A phenylalanine sits in the tail of MoaD, just ahead of a closing threonine and two glycines. It marks one edge of the site on our target, this molybdenum cofactor biosynthesis protein from Prochlorococcus, and a 74-residue minibinder lays two helices across that site. Every structure and binding effect described here is a computed prediction, not a measurement.

Target sequence: MESEKSNKIKVVLLSSIAEDLGWNEKFLTIEGSQMKVFSVWKLINSKLPQDNIIVSINQEITDMDAKINPNDEVAFMPMFTGG

Starting binder: MSGAERRHQAMLLRKLRIVAKWGVDLMKRGESLEDVERGFAEAVASARRQGLKDEAAIREIARQFRRELEEVMQ

Folding the sequences together gives this model.
Amino acid sequence: MESEKSNKIKVVLLSSIAEDLGWNEKFLTIEGSQMKVFSVWKLINSKLPQDNIIVSINQEITDMDAKINPNDEVAFMPMFTGG
Amino acid sequence: MSGAERRHQAMLLRKLRIVAKWGVDLMKRGESLEDVERGFAEAVASARRQGLKDEAAIREIARQFRRELEEVMQ
């Protein structure tokens, strides 16, 4: 009865994404066990395109389709652009 | 130097080390040296705009990053 459905993750914004959104690190509550990195990106930023974004979970590079678990650290950085 | 400023400097350095680690990992996955070096330089510039002033620490991070990139190329 008292189990919590919401879990927390830490979101870290790197490089120019932190400048664009105006913050560096936040804890977010996620709902459900099927949240993906893409879901977090939409929650923190509905305006910027998702292409050319590097994402990681617990400092391991992954993709927007990756599943998120409680206590994960999710980080976003602009892709190193090829000129 | 205030405690808040020290924490801010430390946070900026931690994030820069994360970018360096990612650059090495990306090069292992096939990203070009040129793109990875450019991305790190941009991260340094961003950190400086956000107030990072510890040039010795930046230089140390950059040196370690370059050594790791050279190991990937070997």

Each candidate makes substitutions in the incumbent, the best binder so far, and is judged against it.

## R29Y

The binder's Arg29, on helix 1, rests against the target's Ile61. Would you call R29Y a gain or a loss for predicted binding? Seemingly neither, so the incumbent stays. The tyrosine finds no lasting contact, and the binder's Arg38 loses a hydrogen bond to the target's Thr81 backbone, while its Arg49 adds contact with the target's Glu19. The touch on Ile61 appears dispensable.

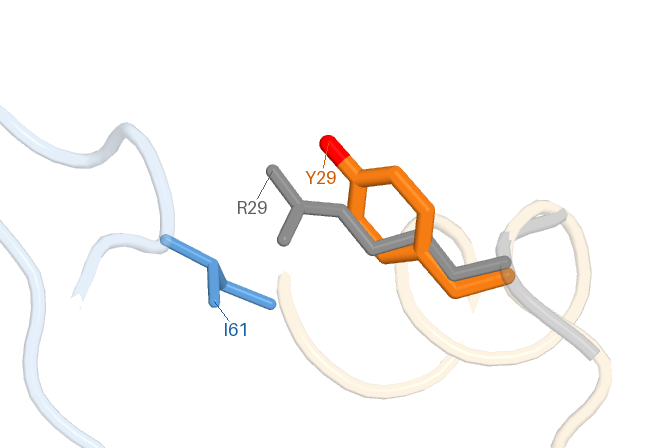
R29Y beside the target's Ile61, with the old side chain gray, the new one orange and target residues blue. The close-ups each come from a single predicted structure, whose polar contacts are dashed; some don't hold up in repeat predictions, and the text doesn't count them.

## A43T and R49D

On helix 2, Ala43 grazes the target's Ser15, and Arg49 forms a salt bridge with its Glu19. Suppose A43T with R49D impairs recognition. True? True, severely in the prediction, and the pair is dropped. No reliable bound arrangement emerges. Aspartate would face Glu19 with a like charge, a plausible cause, though the threonine may contribute.

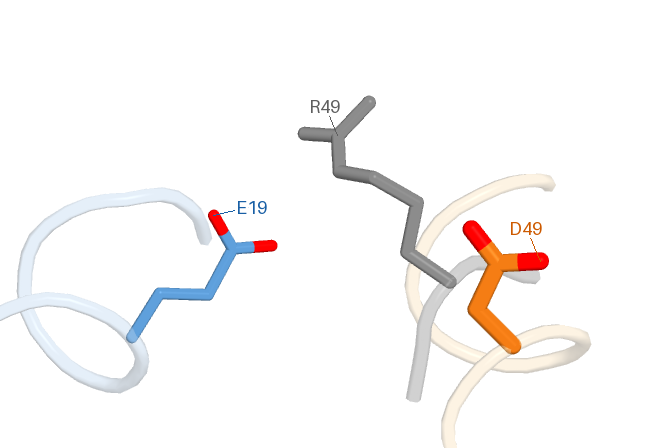
R49D near the target's Glu19.

## K15Q

Lys15, on helix 1, touches the target's Leu14 and hydrogen-bonds to its Leu13 backbone and Asn24. Does K15Q weaken or strengthen predicted binding? It strengthens it greatly and becomes the incumbent. Glutamine gives up the backbone bond but lies against Val12 and Leu14 and bonds to both Asn24 and Glu25. The binder's Gln50 now bonds to Asn24 too. A neutral amide, able to donate and accept hydrogen bonds, probably suits this partly greasy spot better than a charge.

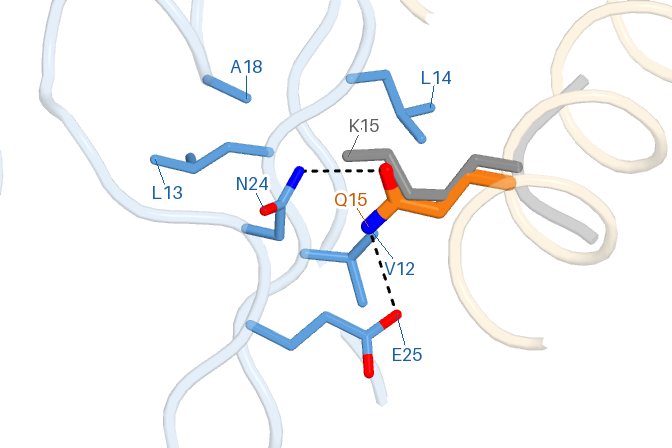
K15Q among the target's Val12, Leu13, Leu14, Ala18, Asn24 and Glu25.

## M11H

Met11, a turn earlier, lies against the target's Asn24 and Glu25. Is M11H a gain or a loss, in your view? Seemingly a large predicted loss, and it is discarded. Histidine keeps both contacts and adds a hydrogen bond to Glu25, but the binder's Gln15 loses its own bond to that residue. The newcomer may be displacing a more useful partner.

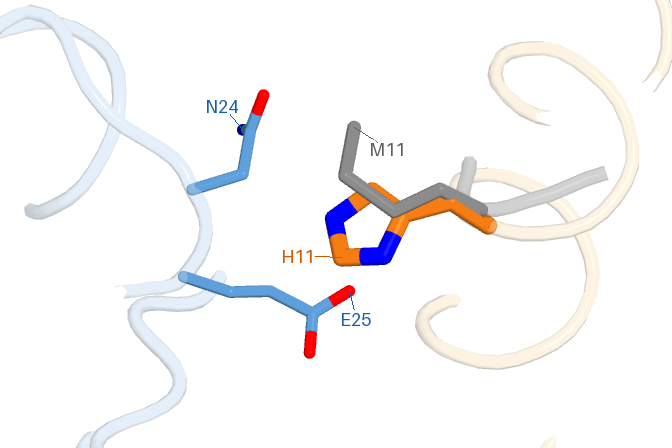
M11H beside the target's Asn24 and Glu25.

## E31K

Glu31, in the loop after helix 1, has no lasting contact with the target. Is it true that E31K would impair recognition? Not true; predicted recognition holds steady, and the incumbent remains. Lysine reaches the target's Phe80 and bonds to its backbone, but this peripheral contact apparently adds little.

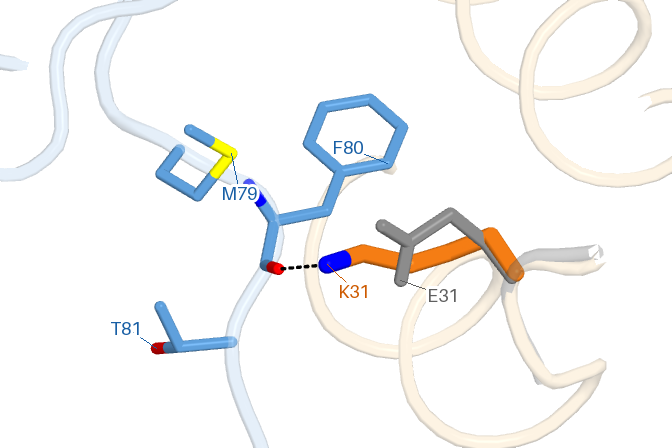
E31K near the target's Met79, Phe80 and Thr81.

## R14Q

Arg14, on helix 1, forms a salt bridge with the target's Glu25 while lying near its positively charged Lys10. Does R14Q weaken or strengthen binding? It weakens it in the prediction and is set aside. Glutamine only brushes the target's Gln59. Relief from Lys10 seems not to repay the lost salt bridge.

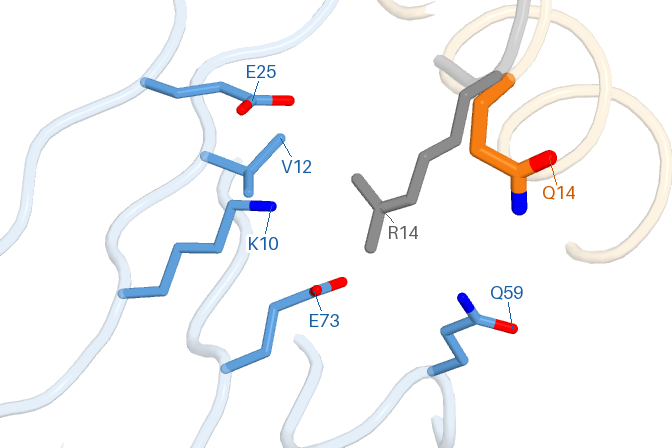
R14Q with the target's Lys10, Val12, Glu25, Gln59 and Glu73.

## S46K and R49H

The binder's Ser46, on helix 2, nestles against the target's Ser15, bonding to its backbone and to Glu19, the salt-bridge partner of Arg49. Would you expect a gain or a loss from S46K with R49H? Seemingly a heavy predicted loss, so neither is kept. The model cannot place this binder with confidence. Lysine may be too long for the serine's niche, and histidine is mostly uncharged, but their effects cannot be separated.

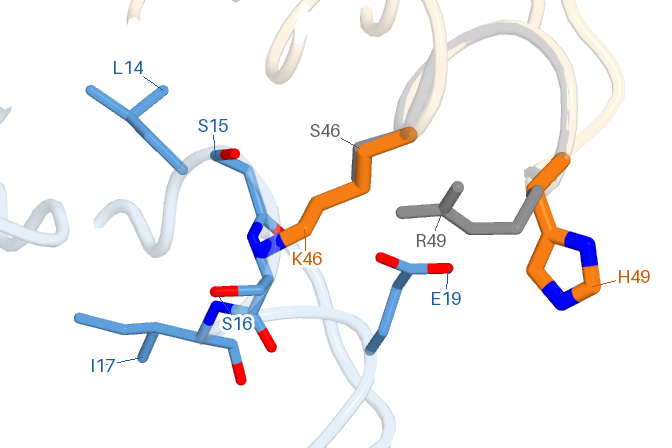
S46K and R49H, laid onto the earlier design's pose, near the target's Ser15, Ser16 and Glu19.

## R38Y

Arg38, on helix 2, now only skims the target's Gly82. Would R38Y impair recognition? No; the prediction stays level, and the incumbent stands. Tyrosine makes an equally faint contact with Thr81, suggesting that little depends on this side chain.

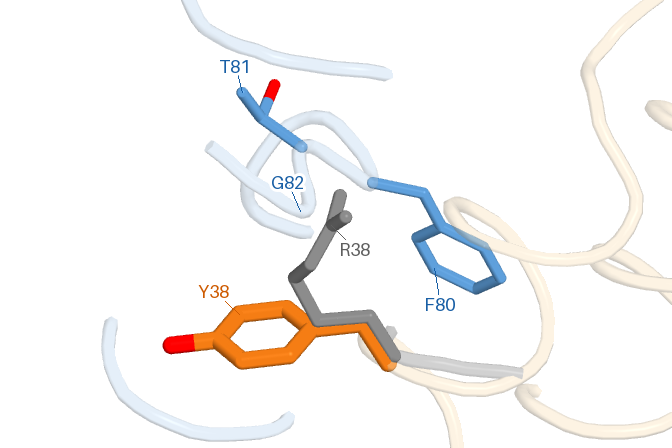
R38Y near the target's Phe80, Thr81 and Gly82.

## E31Q

The binder's Glu31 still has no steady partner on the target. Does E31Q weaken or strengthen predicted binding? Neither, and it is not adopted. Glutamine just reaches the target's Phe80 and Thr81. Removing the negative charge here seems to matter no more than reversing it.

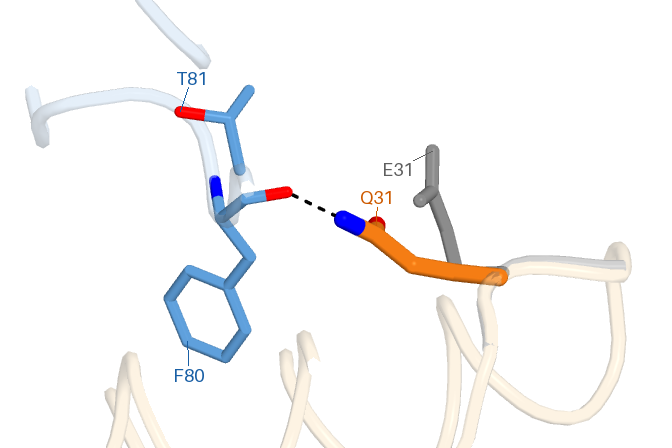
E31Q near the target's Phe80 and Thr81.

## L12E and R14K

On helix 1, Leu12 grazes the target's Asn24, and Arg14 pairs with its Glu25. Is L12E with R14K a gain or a loss? Seemingly a steep predicted loss, and both are discarded. The new glutamate still grazes Asn24, while the lysine loses the salt bridge yet remains near the target's Lys10. Positive charge alone may not replace arginine's reach, though L12E could share the blame.

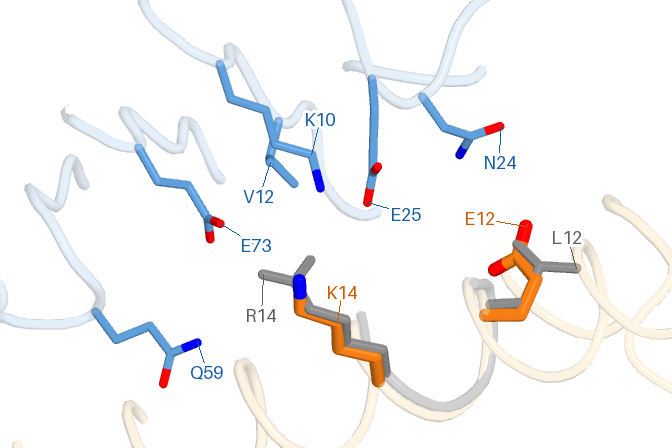
R14K and L12E with the target's Lys10, Val12, Asn24, Glu25, Gln59 and Glu73.

## S46E and R49K

The binder's Ser46 and Arg49 both hold the target's Glu19, and the serine also bonds to the Ser15 backbone. Suppose S46E with R49K impairs recognition. True? True, predicted recognition suffers badly, and the incumbent stays. No dependable placement is found. A glutamate at 46 could crowd Ser15 and repel Glu19, and lysine may be a poor stand-in at 49; neither is tested alone.

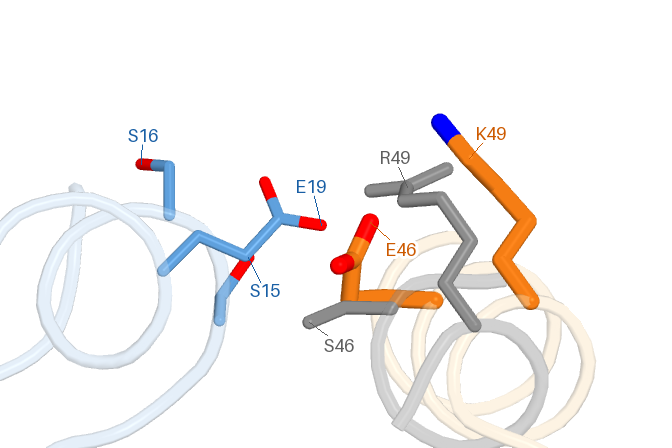
S46E and R49K near the target's Ser15, Ser16 and Glu19.

## R14Y

The binder's Arg14 bridges to the target's Glu25, close to Lys10. Does R14Y weaken or strengthen predicted binding? It weakens it sharply and is rejected. Tyrosine makes only glancing contact with the target's Glu25, Gln59 and Glu73. A neutral ring presumably cannot replace the ion pair.

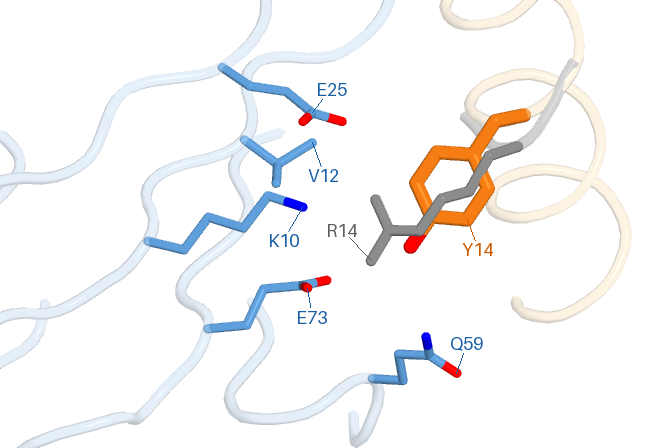
R14Y with the target's Lys10, Val12, Glu25, Gln59 and Glu73.

## D35N and R38F

On helix 2, Asp35 lies against the target's Phe80 and Thr81, and Arg38 skims Gly82. How would you judge D35N with R38F, gain or loss? Seemingly a wash in the prediction, so neither is carried forward. Both new residues touch Thr81 and the asparagine bonds to the Gly82 backbone, but positions 35 and 36 of the binder let go of Phe80. The contacts appear to trade evenly.

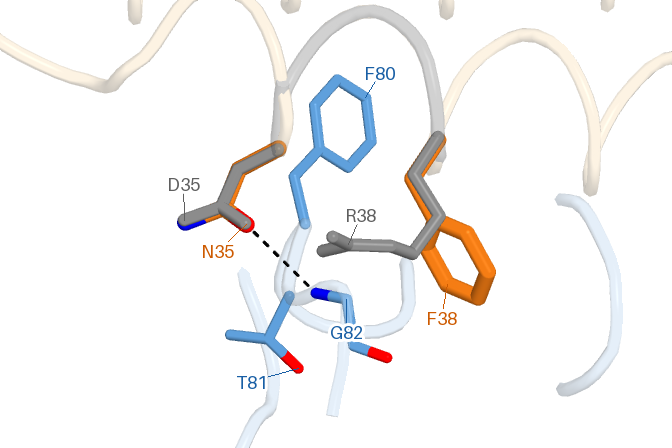
D35N and R38F beside the target's Phe80, Thr81 and Gly82.

## H8F and E31V

His8, on helix 1, lightly touches the target's Asn24, while Glu31 in the loop has no steady partner. Is it true that H8F with E31V would impair recognition? Not true; predicted recognition improves, and both enter the incumbent. Phenylalanine touches Asn24 just as lightly, and valine has no lasting contact. The contacts do not explain the gain, and neither substitution can be credited alone.

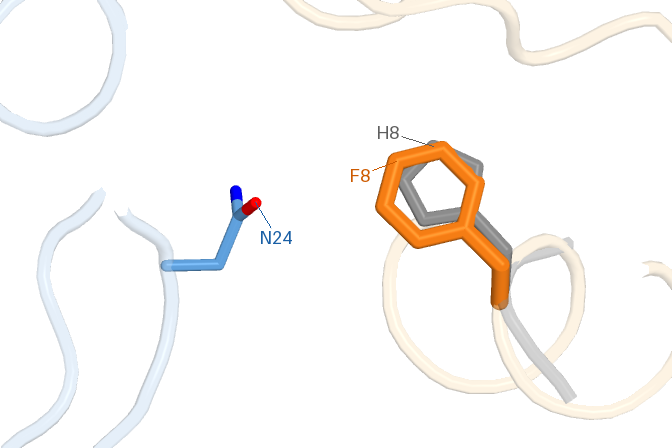
H8F near the target's Asn24.

## M27F

Met27, on helix 1, makes no steady contact with the target. Does M27F weaken or strengthen predicted binding? Neither, and methionine stays. The ring also remains clear of the target. The binder's Arg38 loses an on-and-off bond to the target's Thr81 backbone, at no evident cost.

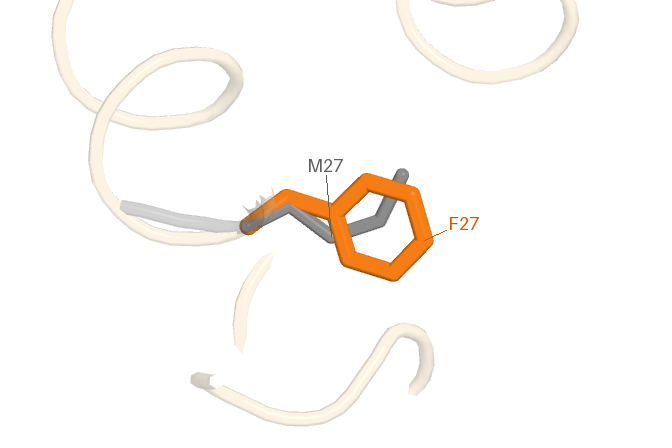
M27F, with no target residue close enough to be drawn.

## M11R and R49H

The binder's Met11 rests on the target's Asn24 and Glu25, and its Arg49 pairs with Glu19. Is M11R with R49H a gain or a loss? Seemingly a large predicted loss, and the pair is dropped. Arg11 forms a salt bridge with Glu25 but leaves Asn24, while His49 touches and hydrogen-bonds to Glu19 without a salt bridge. Either change could be responsible; a new ion pair evidently does not guarantee a gain.

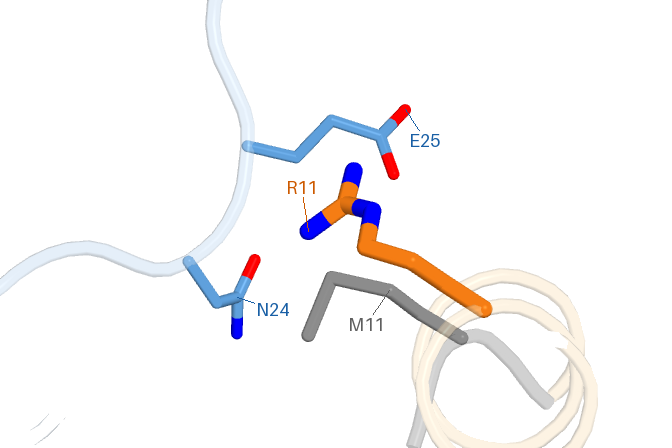
M11R beside the target's Asn24 and Glu25.

## R14H

In this incumbent, Arg14 forms salt bridges with both Glu25 and Glu73 of the target, still near Lys10. Would R14H impair recognition? Yes, predicted recognition is impaired, and arginine stays. Histidine merely brushes the target's Gln59, probably being too short and too weakly charged to engage the glutamates.

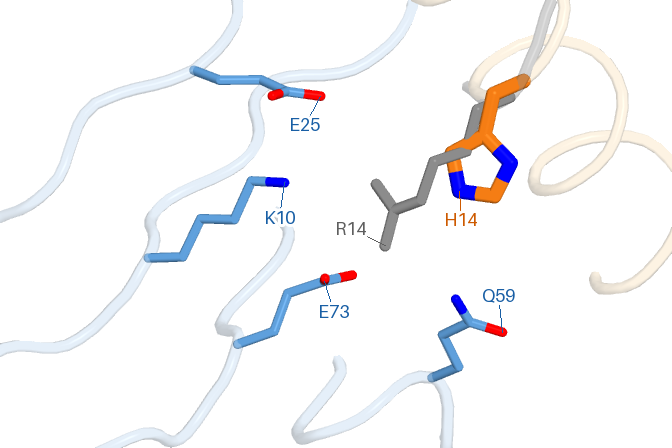
R14H with the target's Lys10, Glu25, Gln59 and Glu73.

## W22L

Trp22, on helix 1, spreads across the target's Leu14, Ile54, Ser56, Ile61, Ala75 and Met77. Does W22L weaken or strengthen predicted binding? It strengthens it and becomes the incumbent. Leucine covers less, touching Ser56, Gln59 and Met77. Nearby, the binder's Ile18 gains contact with the target's Leu14, and its Lys21 forms a salt bridge with Glu60, although its Asp25 also nears that glutamate and its Val19 leaves Phe80. The smaller side chain may let the helix settle more favorably.

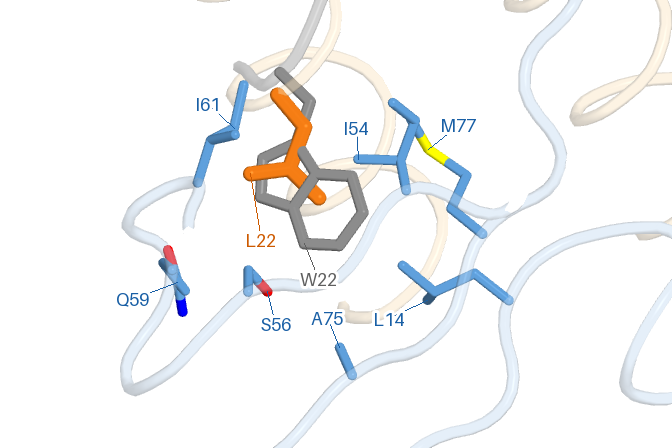
W22L among the target's Leu14, Ile54, Ser56, Gln59, Ile61, Ala75 and Met77.

## What the target wants

The best design carries H8F, K15Q, W22L and E31V. Its predicted binding is far better than that of the start, and its interface is modelled with confidence.

Final binder: MSGAERRFQAMLLRQLRIVAKLGVDLMKRGVSLEDVERGFAEAVASARRQGLKDEAAIREIARQFRRELEEVMQ

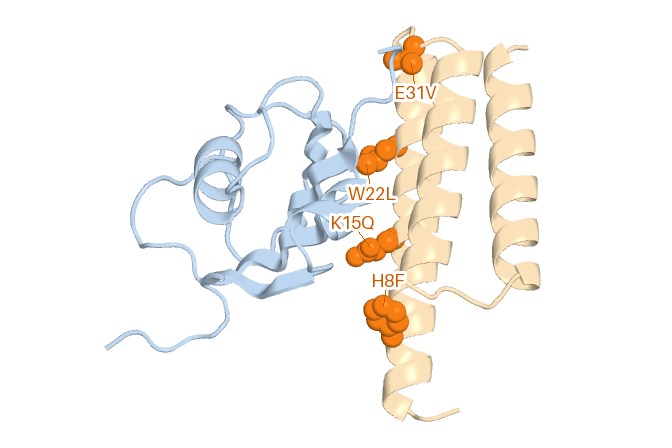
The final complex, with the target pale blue, the binder pale orange and side chains that differ from the start as orange spheres.

The predictions favor aliphatic side chains along helix 1. The binder's Ile18, Val19, Leu22 and Leu26 cover the target's Leu14, Ile54, Ile61 and Met77, and leucine does better than tryptophan at 22. Beside them, the models prefer glutamine at 15, bonding to the target's Asn24 and Glu25, methionine at 11, and arginine at 14, within reach of Glu25 or Glu73.

On helix 2, they favor keeping a small hydroxyl side chain at 46 and arginine at 49 against the target's Ser15 and Glu19, though these positions are only ever changed in paired substitutions. Phe8 and Val31 help as a pair for unclear reasons, while the changes tried at binder positions 27, 29, 35 and 38 make little predicted difference.

The predictions advise against replacing Arg14, disturbing the grip on the target's Glu19, or adding a polar contact at the expense of the bonds made by the binder's Gln15.